Q: The target is a Gp49-like PF05973 family protein from Leptospira: MESENRKEHGGWLIQKGSKFCIIAALTESGNSSFFEYFKVLKAGFINGALTSAEKTNFSKLDHFFRRFSETGPWGNETQLKYLEGDIFEFKVKETGLRVTFFYDPQIRGVIVLTHHFIKKSQRTRKEEIERANLIKNSFIKGRKIDE

The starting nanobody, numbered sequentially, is: QVQLVESGGGLVQAGGSLRLSCAVSGRIFSSQFLGWFRQAPGKEREFVATILWGSGRALYADSVKGRFTISRDTAKNMVFLQMNSLKIEDTALYYCAVESEDELGTALTPEDYQYWGQGTQVTVSS

Here is the predicted structure of the unmutated complex.
């Protein structure tokens, strides 16, 4: 069986389906806070080492990513919401987890996850949108598509 | 290219403690797990513990939870395994390993790891 490449379209592959590929953004330095976070959730879920909130977050995100990759967006604003500009978010109502993303401006059928946060954390909604845009701009600037 | 060198193995009495060290040469990404595995004679290599390089979040096999602690020193590019309350069944060749950067695996099986050390022997006597 051929092993799958974790990098696709310049980011770390999260989920691939018939309609969309979901990747986690890399900065020019090669870091991805969301990829690190999701890896811990996945490994910890299998190992049985997650807190109750982490189990909920993993289960919901896994479901959301599989659904989006197969069907594209859906109209339930408690789960998937437009924020501002080209920034969207997945929402886990039960825990307050948010994961921001954008549609890849260069590659059709790709969404790019920027980061995660908990609603009513240290930052305002505007500050989280600004952070998502910083990550987006760093990702697009640092990505090399032609090779 | 990544190279790993384990040290700290030896002979220890049951109930005793031992600390293993793993020196890693080469670049380690914050998204990679670094793990300890062990192999007793005639058995397959089994998962012991793993740590995510960037966050330090650790995961353990059930058989070692509460007795073993994995840690890392990012400044020195080192991973450690503190082994307490050792049992005869902990006797094995212990390997340090670095996760493949190209796969979103579980980090809980040997197949998820690309680079391996030569191992250090731990022998627990009664």
């Amino acid at each position: 069986m051929e092993s799958e490449n974790r990098k696709e379209h310049g980011g770390w592959l999260i989920q691939k389906g018939s309609k969309f590929c979901i990747i986690a953004a890399l900065t020019e330095s090669g870091n991805s806070s969301f990829f690190e976070y999701f890896k811990v959730l996945k490994a910890g879920f299998i190992n049985g080492a997650l807190t109750s909130a982490e189990k909920t977050n993993f289960s919901k995100l896994d479901h959301f990513f599989r659904r989006f990759s197969e069907t594209g967006p859906w109209g339930n604003e408690t789960q998937l919401k437009y924020l501002e500009g080209d920034i969207f978010e997945f929402k886990v109502k039960e825990t307050g987890l948010r994961v921001t993303f954008f549609y890849d401006p260069q590659i059709r059928g790709v969404i790019v996850l920027t980061h995660h946060f908990i609603k009513k954390s240290q930052r305002t909604r505007k500050e989280e949108i600004e952070r998502a845009n910083l990550i987006k701009n760093s990702f697009i600037k640092g990505r090399k598509i032609d090779e | 290219q990544v190279q790993l060198v384990e040290s700290g193995g030896g002979l220890v009495q049951a109930g005793g403690s031992l600390r293993l060290s793993c020196a890693v040469s080469g670049r380690i990404f914050s998204s990679q797990f670094l793990g300890w595995f062990r192999q007793a004679p005639g058995k397959e290599r089994e998962f012991v513990a793993t740590i995510l390089w960037g966050s330090g979040r650790a995961l353990y096999a059930d058989s070692v939870k509460g007795r073993f602690t994995i840690s890392r020193d990012t400044a020195k590019n080192m991973v450690f395994l503190q082994m307490n309350s050792l049992k005869i069944e902990d006797t094995a060749l212990y390997y340090c390993a670095v996760e493949s950067e190209d796969e979103l695996g579980t980090a809980l099986t040997p197949e998820d790891y690309q680079y391996w050390g030569q191992g250090t022997q731990v022998t627990v006597s009664s």

A: Every structure and binding outcome discussed here comes from computational prediction, not measurement.

Q: What does p.Leu59Arg do in the nanobody's CDR2?

A: Leu59 rests against the target's Ala43, Gly44 and Asn47. The mutation is predicted to be severely damaging, so the starting design remains the template for further variants. No reliable pose emerges. A long, charged side chain probably suits this patch of small helical residues poorly.

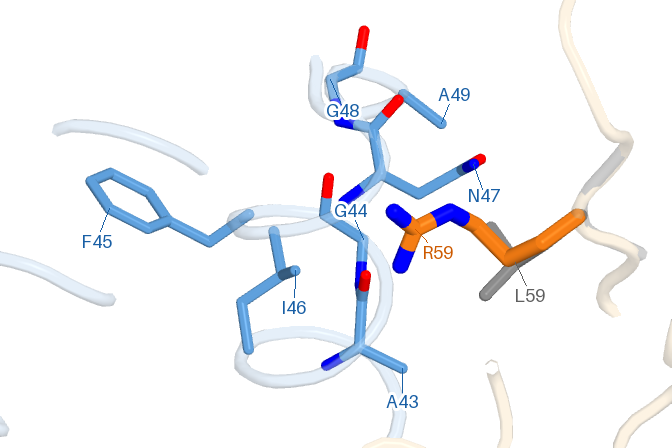
p.Leu59Arg overlaid on the template's pose near target Ala43, Gly44 and Asn47, with the old side chain gray, the new one orange and target residues blue. These views use one predicted model apiece and draw its polar contacts as dashes; the text follows the consensus of the predictions, so the two can differ.

Q: What about p.Arg57Leu/p.Glu101Gln?

A: Arg57, in CDR2, touches the target's Val40, hydrogen-bonds to its Ala49 backbone and forms a salt bridge with its Glu54. Glu101, in CDR3, only grazes target Trp12. The predicted effect is strongly negative, with no dependable pose. Leucine cannot make arginine's polar bonds, a plausible cause, though the two mutations cannot be separated.

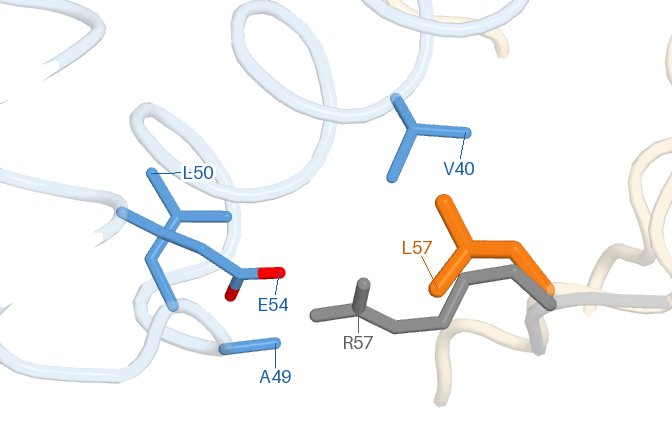
p.Arg57Leu overlaid on the template's pose near target Val40, Ala49 and Glu54.

Q: And p.Ser31Tyr/p.Arg57Lys?

A: Ser31, in CDR1, lies against target Phe35 and hydrogen-bonds through its backbone to target Lys39, while Arg57 pairs with target Glu54. This variant is far less likely to bind, by the model, and its placement is uncertain. Lysine keeps the charge but lacks arginine's broad hydrogen-bonding tip, and tyrosine may crowd the serine's site. Either could be responsible.

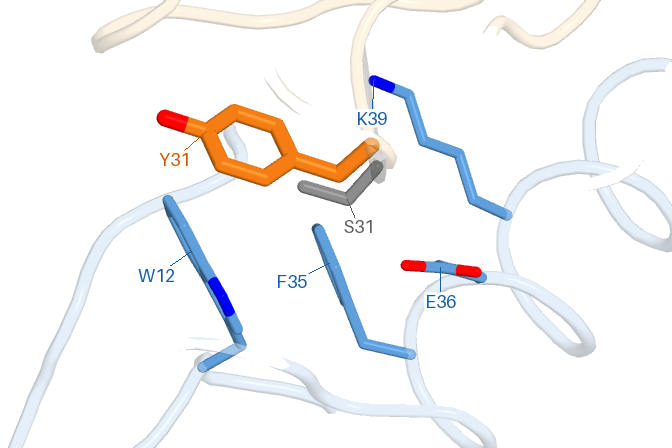
p.Ser31Tyr beside target Phe35, Glu36 and Lys39.

Q: How does p.Leu59Gln fare?

A: It replaces the leucine covering target Ala43, Gly44 and Asn47, and is expected to hurt badly. The complex has no trustworthy arrangement. Glutamine is neutral, which suggests that polarity or shape matters here even without a charge.

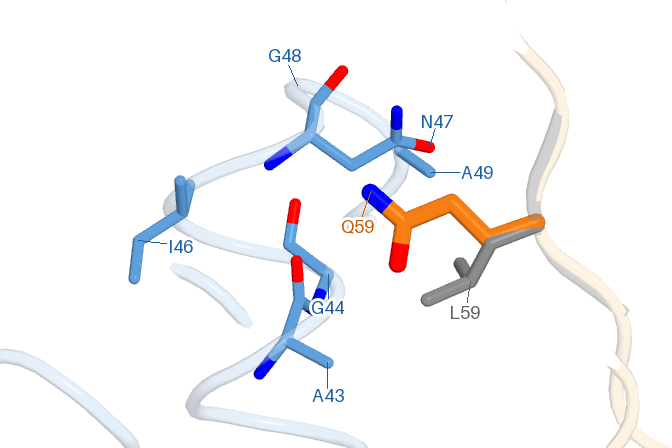
p.Leu59Gln overlaid on the template's pose near target Ala43, Gly44 and Asn47.

Q: What happens with p.Leu52Tyr/p.Asp102Gly?

A: Leu52, in CDR2, contacts the target's Glu36 and Val40, and the backbone of Asp102, in CDR3, hydrogen-bonds to that of target Arg6. The pair is predicted to be highly damaging, leaving no credible pose. Glycine might loosen the loop, or tyrosine might fit poorly against the helix.

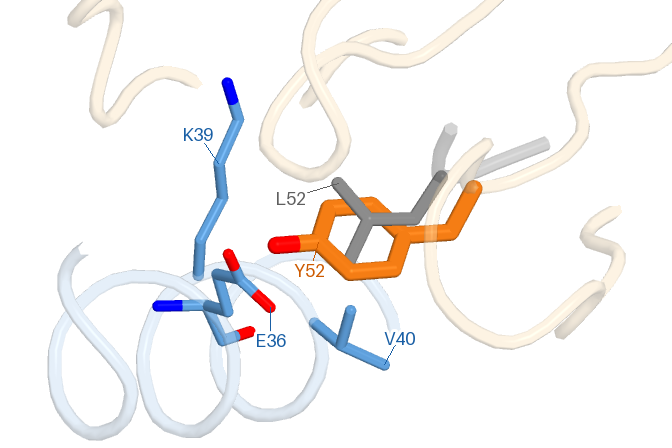
p.Leu52Tyr beside target Glu36, Lys39 and Val40.

Q: What of p.Glu99Thr/p.Thr106Leu, both in CDR3?

A: Glu99 forms a salt bridge with target Lys39, and Thr106 leans on target Ile46. The predicted effect is sharply negative, and the nanobody cannot be placed with confidence. Losing the charge pair may be costly, although the larger leucine could also contribute.

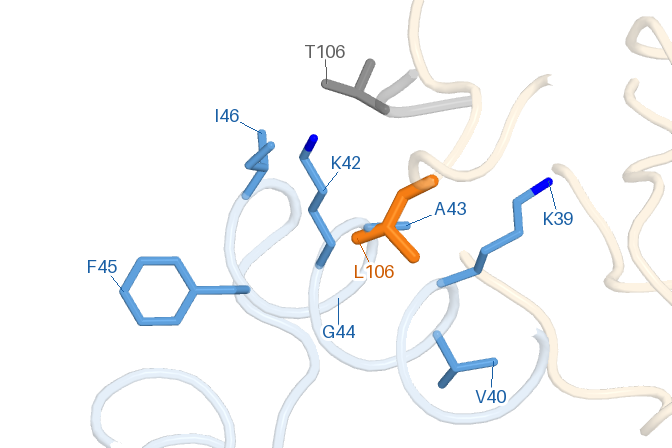
p.Thr106Leu overlaid on the template's pose near target Lys42, Ala43 and Ile46.

Q: Next, p.Gln32Tyr/p.Arg57Lys?

A: Gln32, in CDR1, just brushes target Lys39, whereas Arg57 engages target Val40, Ala49 and Glu54. By the model, binding becomes much less likely, with no convincing pose. Lysine at 57 now appears in two unfavorable pairs, which casts suspicion on it without isolating it.

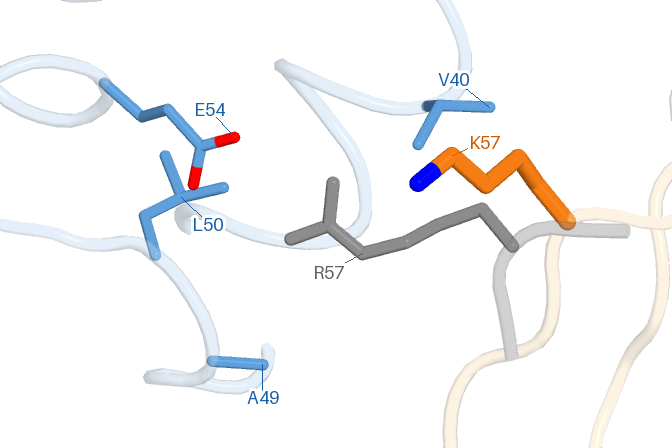
p.Arg57Lys beside target Val40, Ala49 and Glu54.

Q: What does p.Glu103Leu do?

A: Glu103, in CDR3, lies against target Arg6 and hydrogen-bonds to it through its own backbone. The mutation is predicted to be advantageous, and this variant becomes the template. Leu103 instead nestles against the target's Trp12 and Phe35. Covering these aromatic rings with a nonpolar side chain probably outweighs the losses, which include the hydrogen bond from the nanobody's Arg57 to target Ala49.

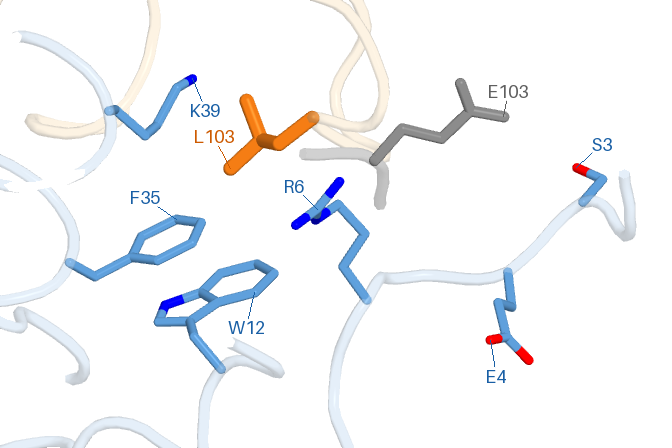
p.Glu103Leu among target Arg6, Trp12 and Phe35.

Q: On that template, what about p.Arg57Met?

A: Arg57 still touches target Val40 and pairs with target Glu54. Methionine is expected to hurt greatly, and gives no reliable pose. It is long and could plausibly cover the valine, so this single mutation points to the importance of arginine's charged tip.

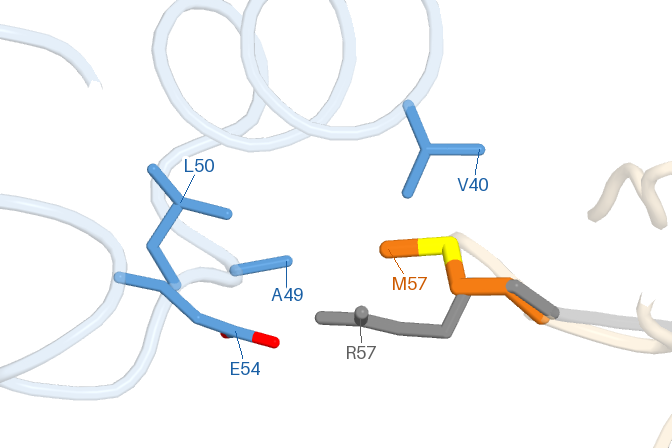
p.Arg57Met beside target Val40, Ala49 and Glu54.

Q: And p.Leu59Glu?

A: In this template, Leu59 sits on target Ala43 and Gly44. The predicted effect is heavily negative, with the binding position unresolved. Positive, neutral polar and negative replacements all fare alike, suggesting that this surface needs nonpolar cover.

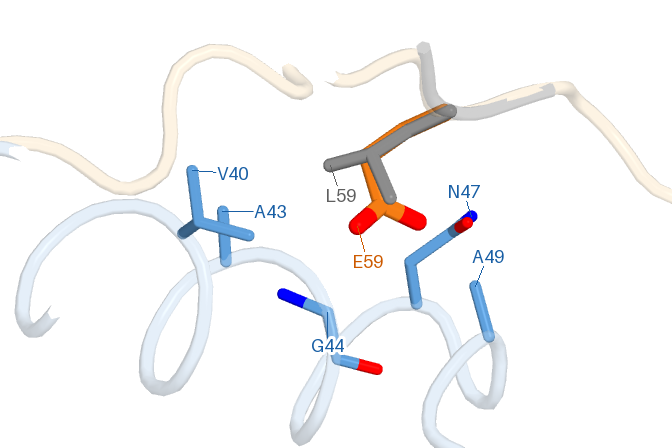
p.Leu59Glu overlaid on the template's pose near target Ala43, Gly44 and Asn47.

Q: How does p.Ser30Lys/p.Leu52Tyr turn out?

A: Ser30, in CDR1, hydrogen-bonds to target Asn31 and Glu36, and Leu52 touches target Glu36 and Val40. The variant is much less likely to bind, by the model. Yet Lys30 forms a salt bridge with target Glu36, and Tyr52 keeps the leucine's partners. The nanobody's Phe33, Arg57 and Leu59 even gain contacts with target Val40, Ala49 and Asn47, respectively. These contacts do not explain the result.

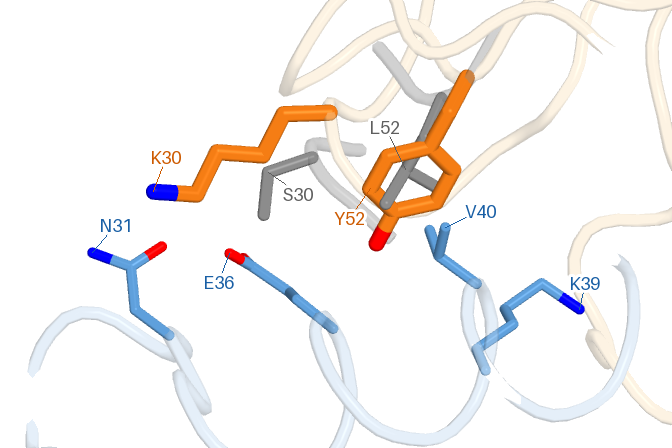
p.Ser30Lys/p.Leu52Tyr near target Asn31, Glu36 and Val40.

Q: What about p.Leu52Phe/p.Leu104Tyr?

A: Leu52 contacts target Glu36 and Val40, while Leu104, in CDR3, now only skims target Glu4 and Arg6. The pair is expected to help, and both mutations join Leu103 in the template. Phe52 keeps the old partners and adds target Lys39. Tyr104 rests against target Arg6 and Trp12 and hydrogen-bonds to the backbone of target Arg6 and Leu13.

Elsewhere, the nanobody's Ser31 gains contact with target Glu36, Arg57 bonds to target Ala49 again, and Leu59 meets target Asn47. The hydrogen bonds from Ser30 to target Asn31 and from Ser31 to target Lys39 disappear. The larger rings probably fill the interface better, but neither can take the credit alone.

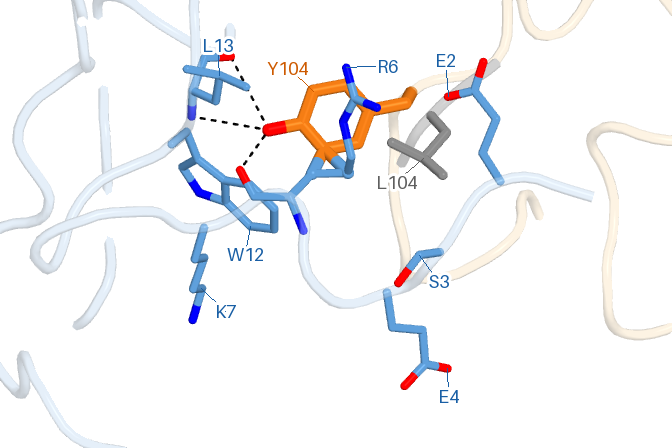
p.Leu104Tyr among target Arg6, Trp12 and Leu13.

Q: What does p.Phe52His do from there?

A: Phe52 spans target Glu36, Lys39 and Val40. Its replacement is predicted to be damaging, so the template keeps phenylalanine. His52 touches only target Val40. The nanobody's Phe33 also loses target Ala43, although its Gly105 gains a backbone hydrogen bond to target Lys39. The smaller, more polar ring probably covers the helix less well.

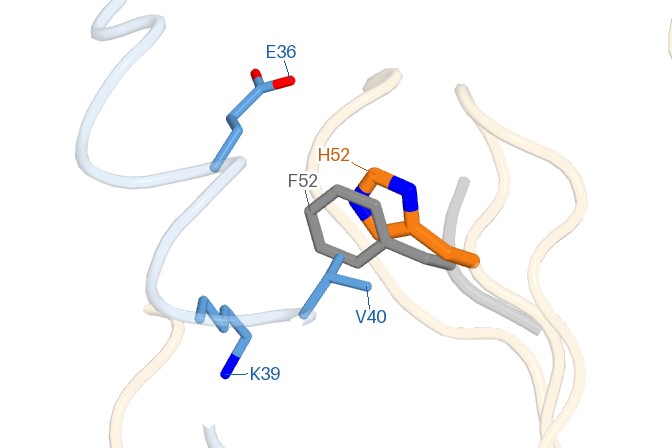
p.Phe52His beside target Glu36, Lys39 and Val40.

Q: And p.Phe33Gln/p.Leu59Gln?

A: Phe33, in CDR1, lies on target Lys39 and Ala43, and Leu59 on target Ala43, Gly44 and Asn47. Binding is far less likely, by the model, and no dependable pose appears. Both mutations remove nonpolar cover from the same helix, but Phe33's own share is unknown.

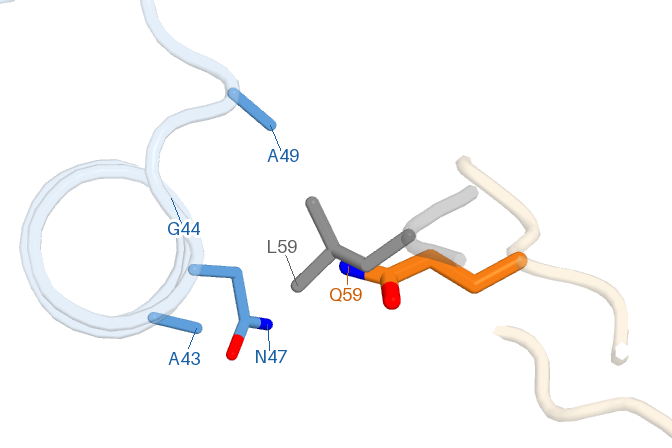
p.Leu59Gln beside target Ala43, Gly44 and Asn47.

Q: What does p.Leu59Gln do alone on this template?

A: Leu59 has those same three target partners. The predicted effect is again strongly negative, without a credible pose. The improvements elsewhere apparently cannot compensate for losing this leucine.

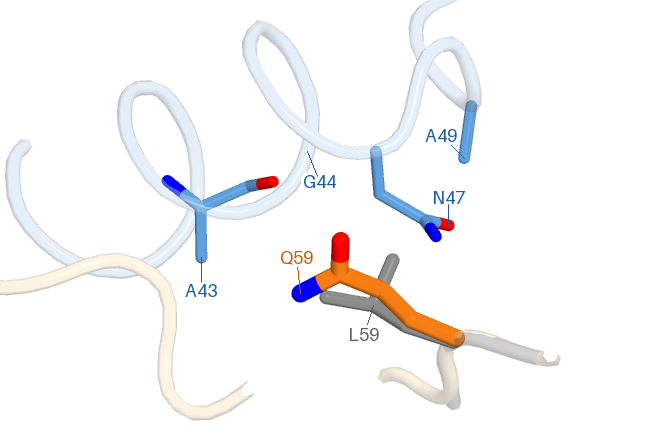
p.Leu59Gln overlaid on the template's pose near target Ala43, Gly44 and Asn47.

Q: Which design comes out best overall?

A: It carries p.Leu52Phe/p.Glu103Leu/p.Leu104Tyr and is more likely to bind than the start, by the model, with moderate confidence in its interface.

Its sequence is: QVQLVESGGGLVQAGGSLRLSCAVSGRIFSSQFLGWFRQAPGKEREFVATIFWGSGRALYADSVKGRFTISRDTAKNMVFLQMNSLKIEDTALYYCAVESEDLYGTALTPEDYQYWGQGTQVTVSS

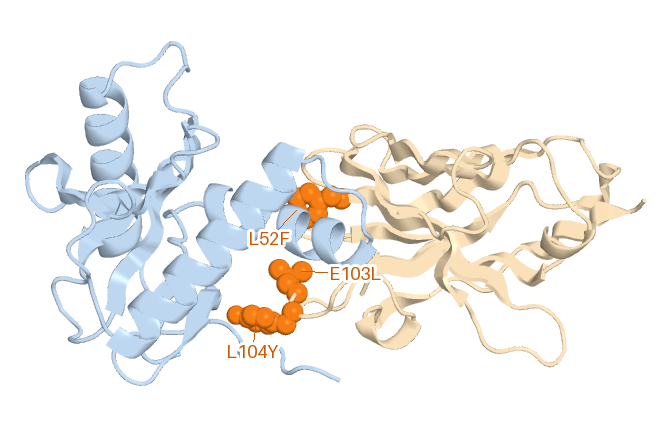
The whole final complex, with the target pale blue, the nanobody pale orange and side chains that differ from the start as orange spheres.

Q: What does this target want from a binder?

A: The predictions favor nonpolar cover along the target's helix, with Leu59 over target Ala43, Gly44 and Asn47, and Phe52 over target Glu36, Lys39 and Val40. They also favor Arg57 facing target Glu54, and a nonpolar Leu103 against target Trp12 and Phe35. Tyr104 offers a ring and hydrogen bonds near target Arg6 and Leu13, though its benefit is seen only together with Phe52.

With less direct evidence, they support keeping the nanobody's Phe33 on the helix, Glu99 opposite target Lys39, and Thr106 and Leu108 against target Ile46. They argue against polar or charged residues at nanobody position 59, replacing Arg57, and histidine at 52. Tyrosine at 52 is also suspect, though it appears only in paired mutations.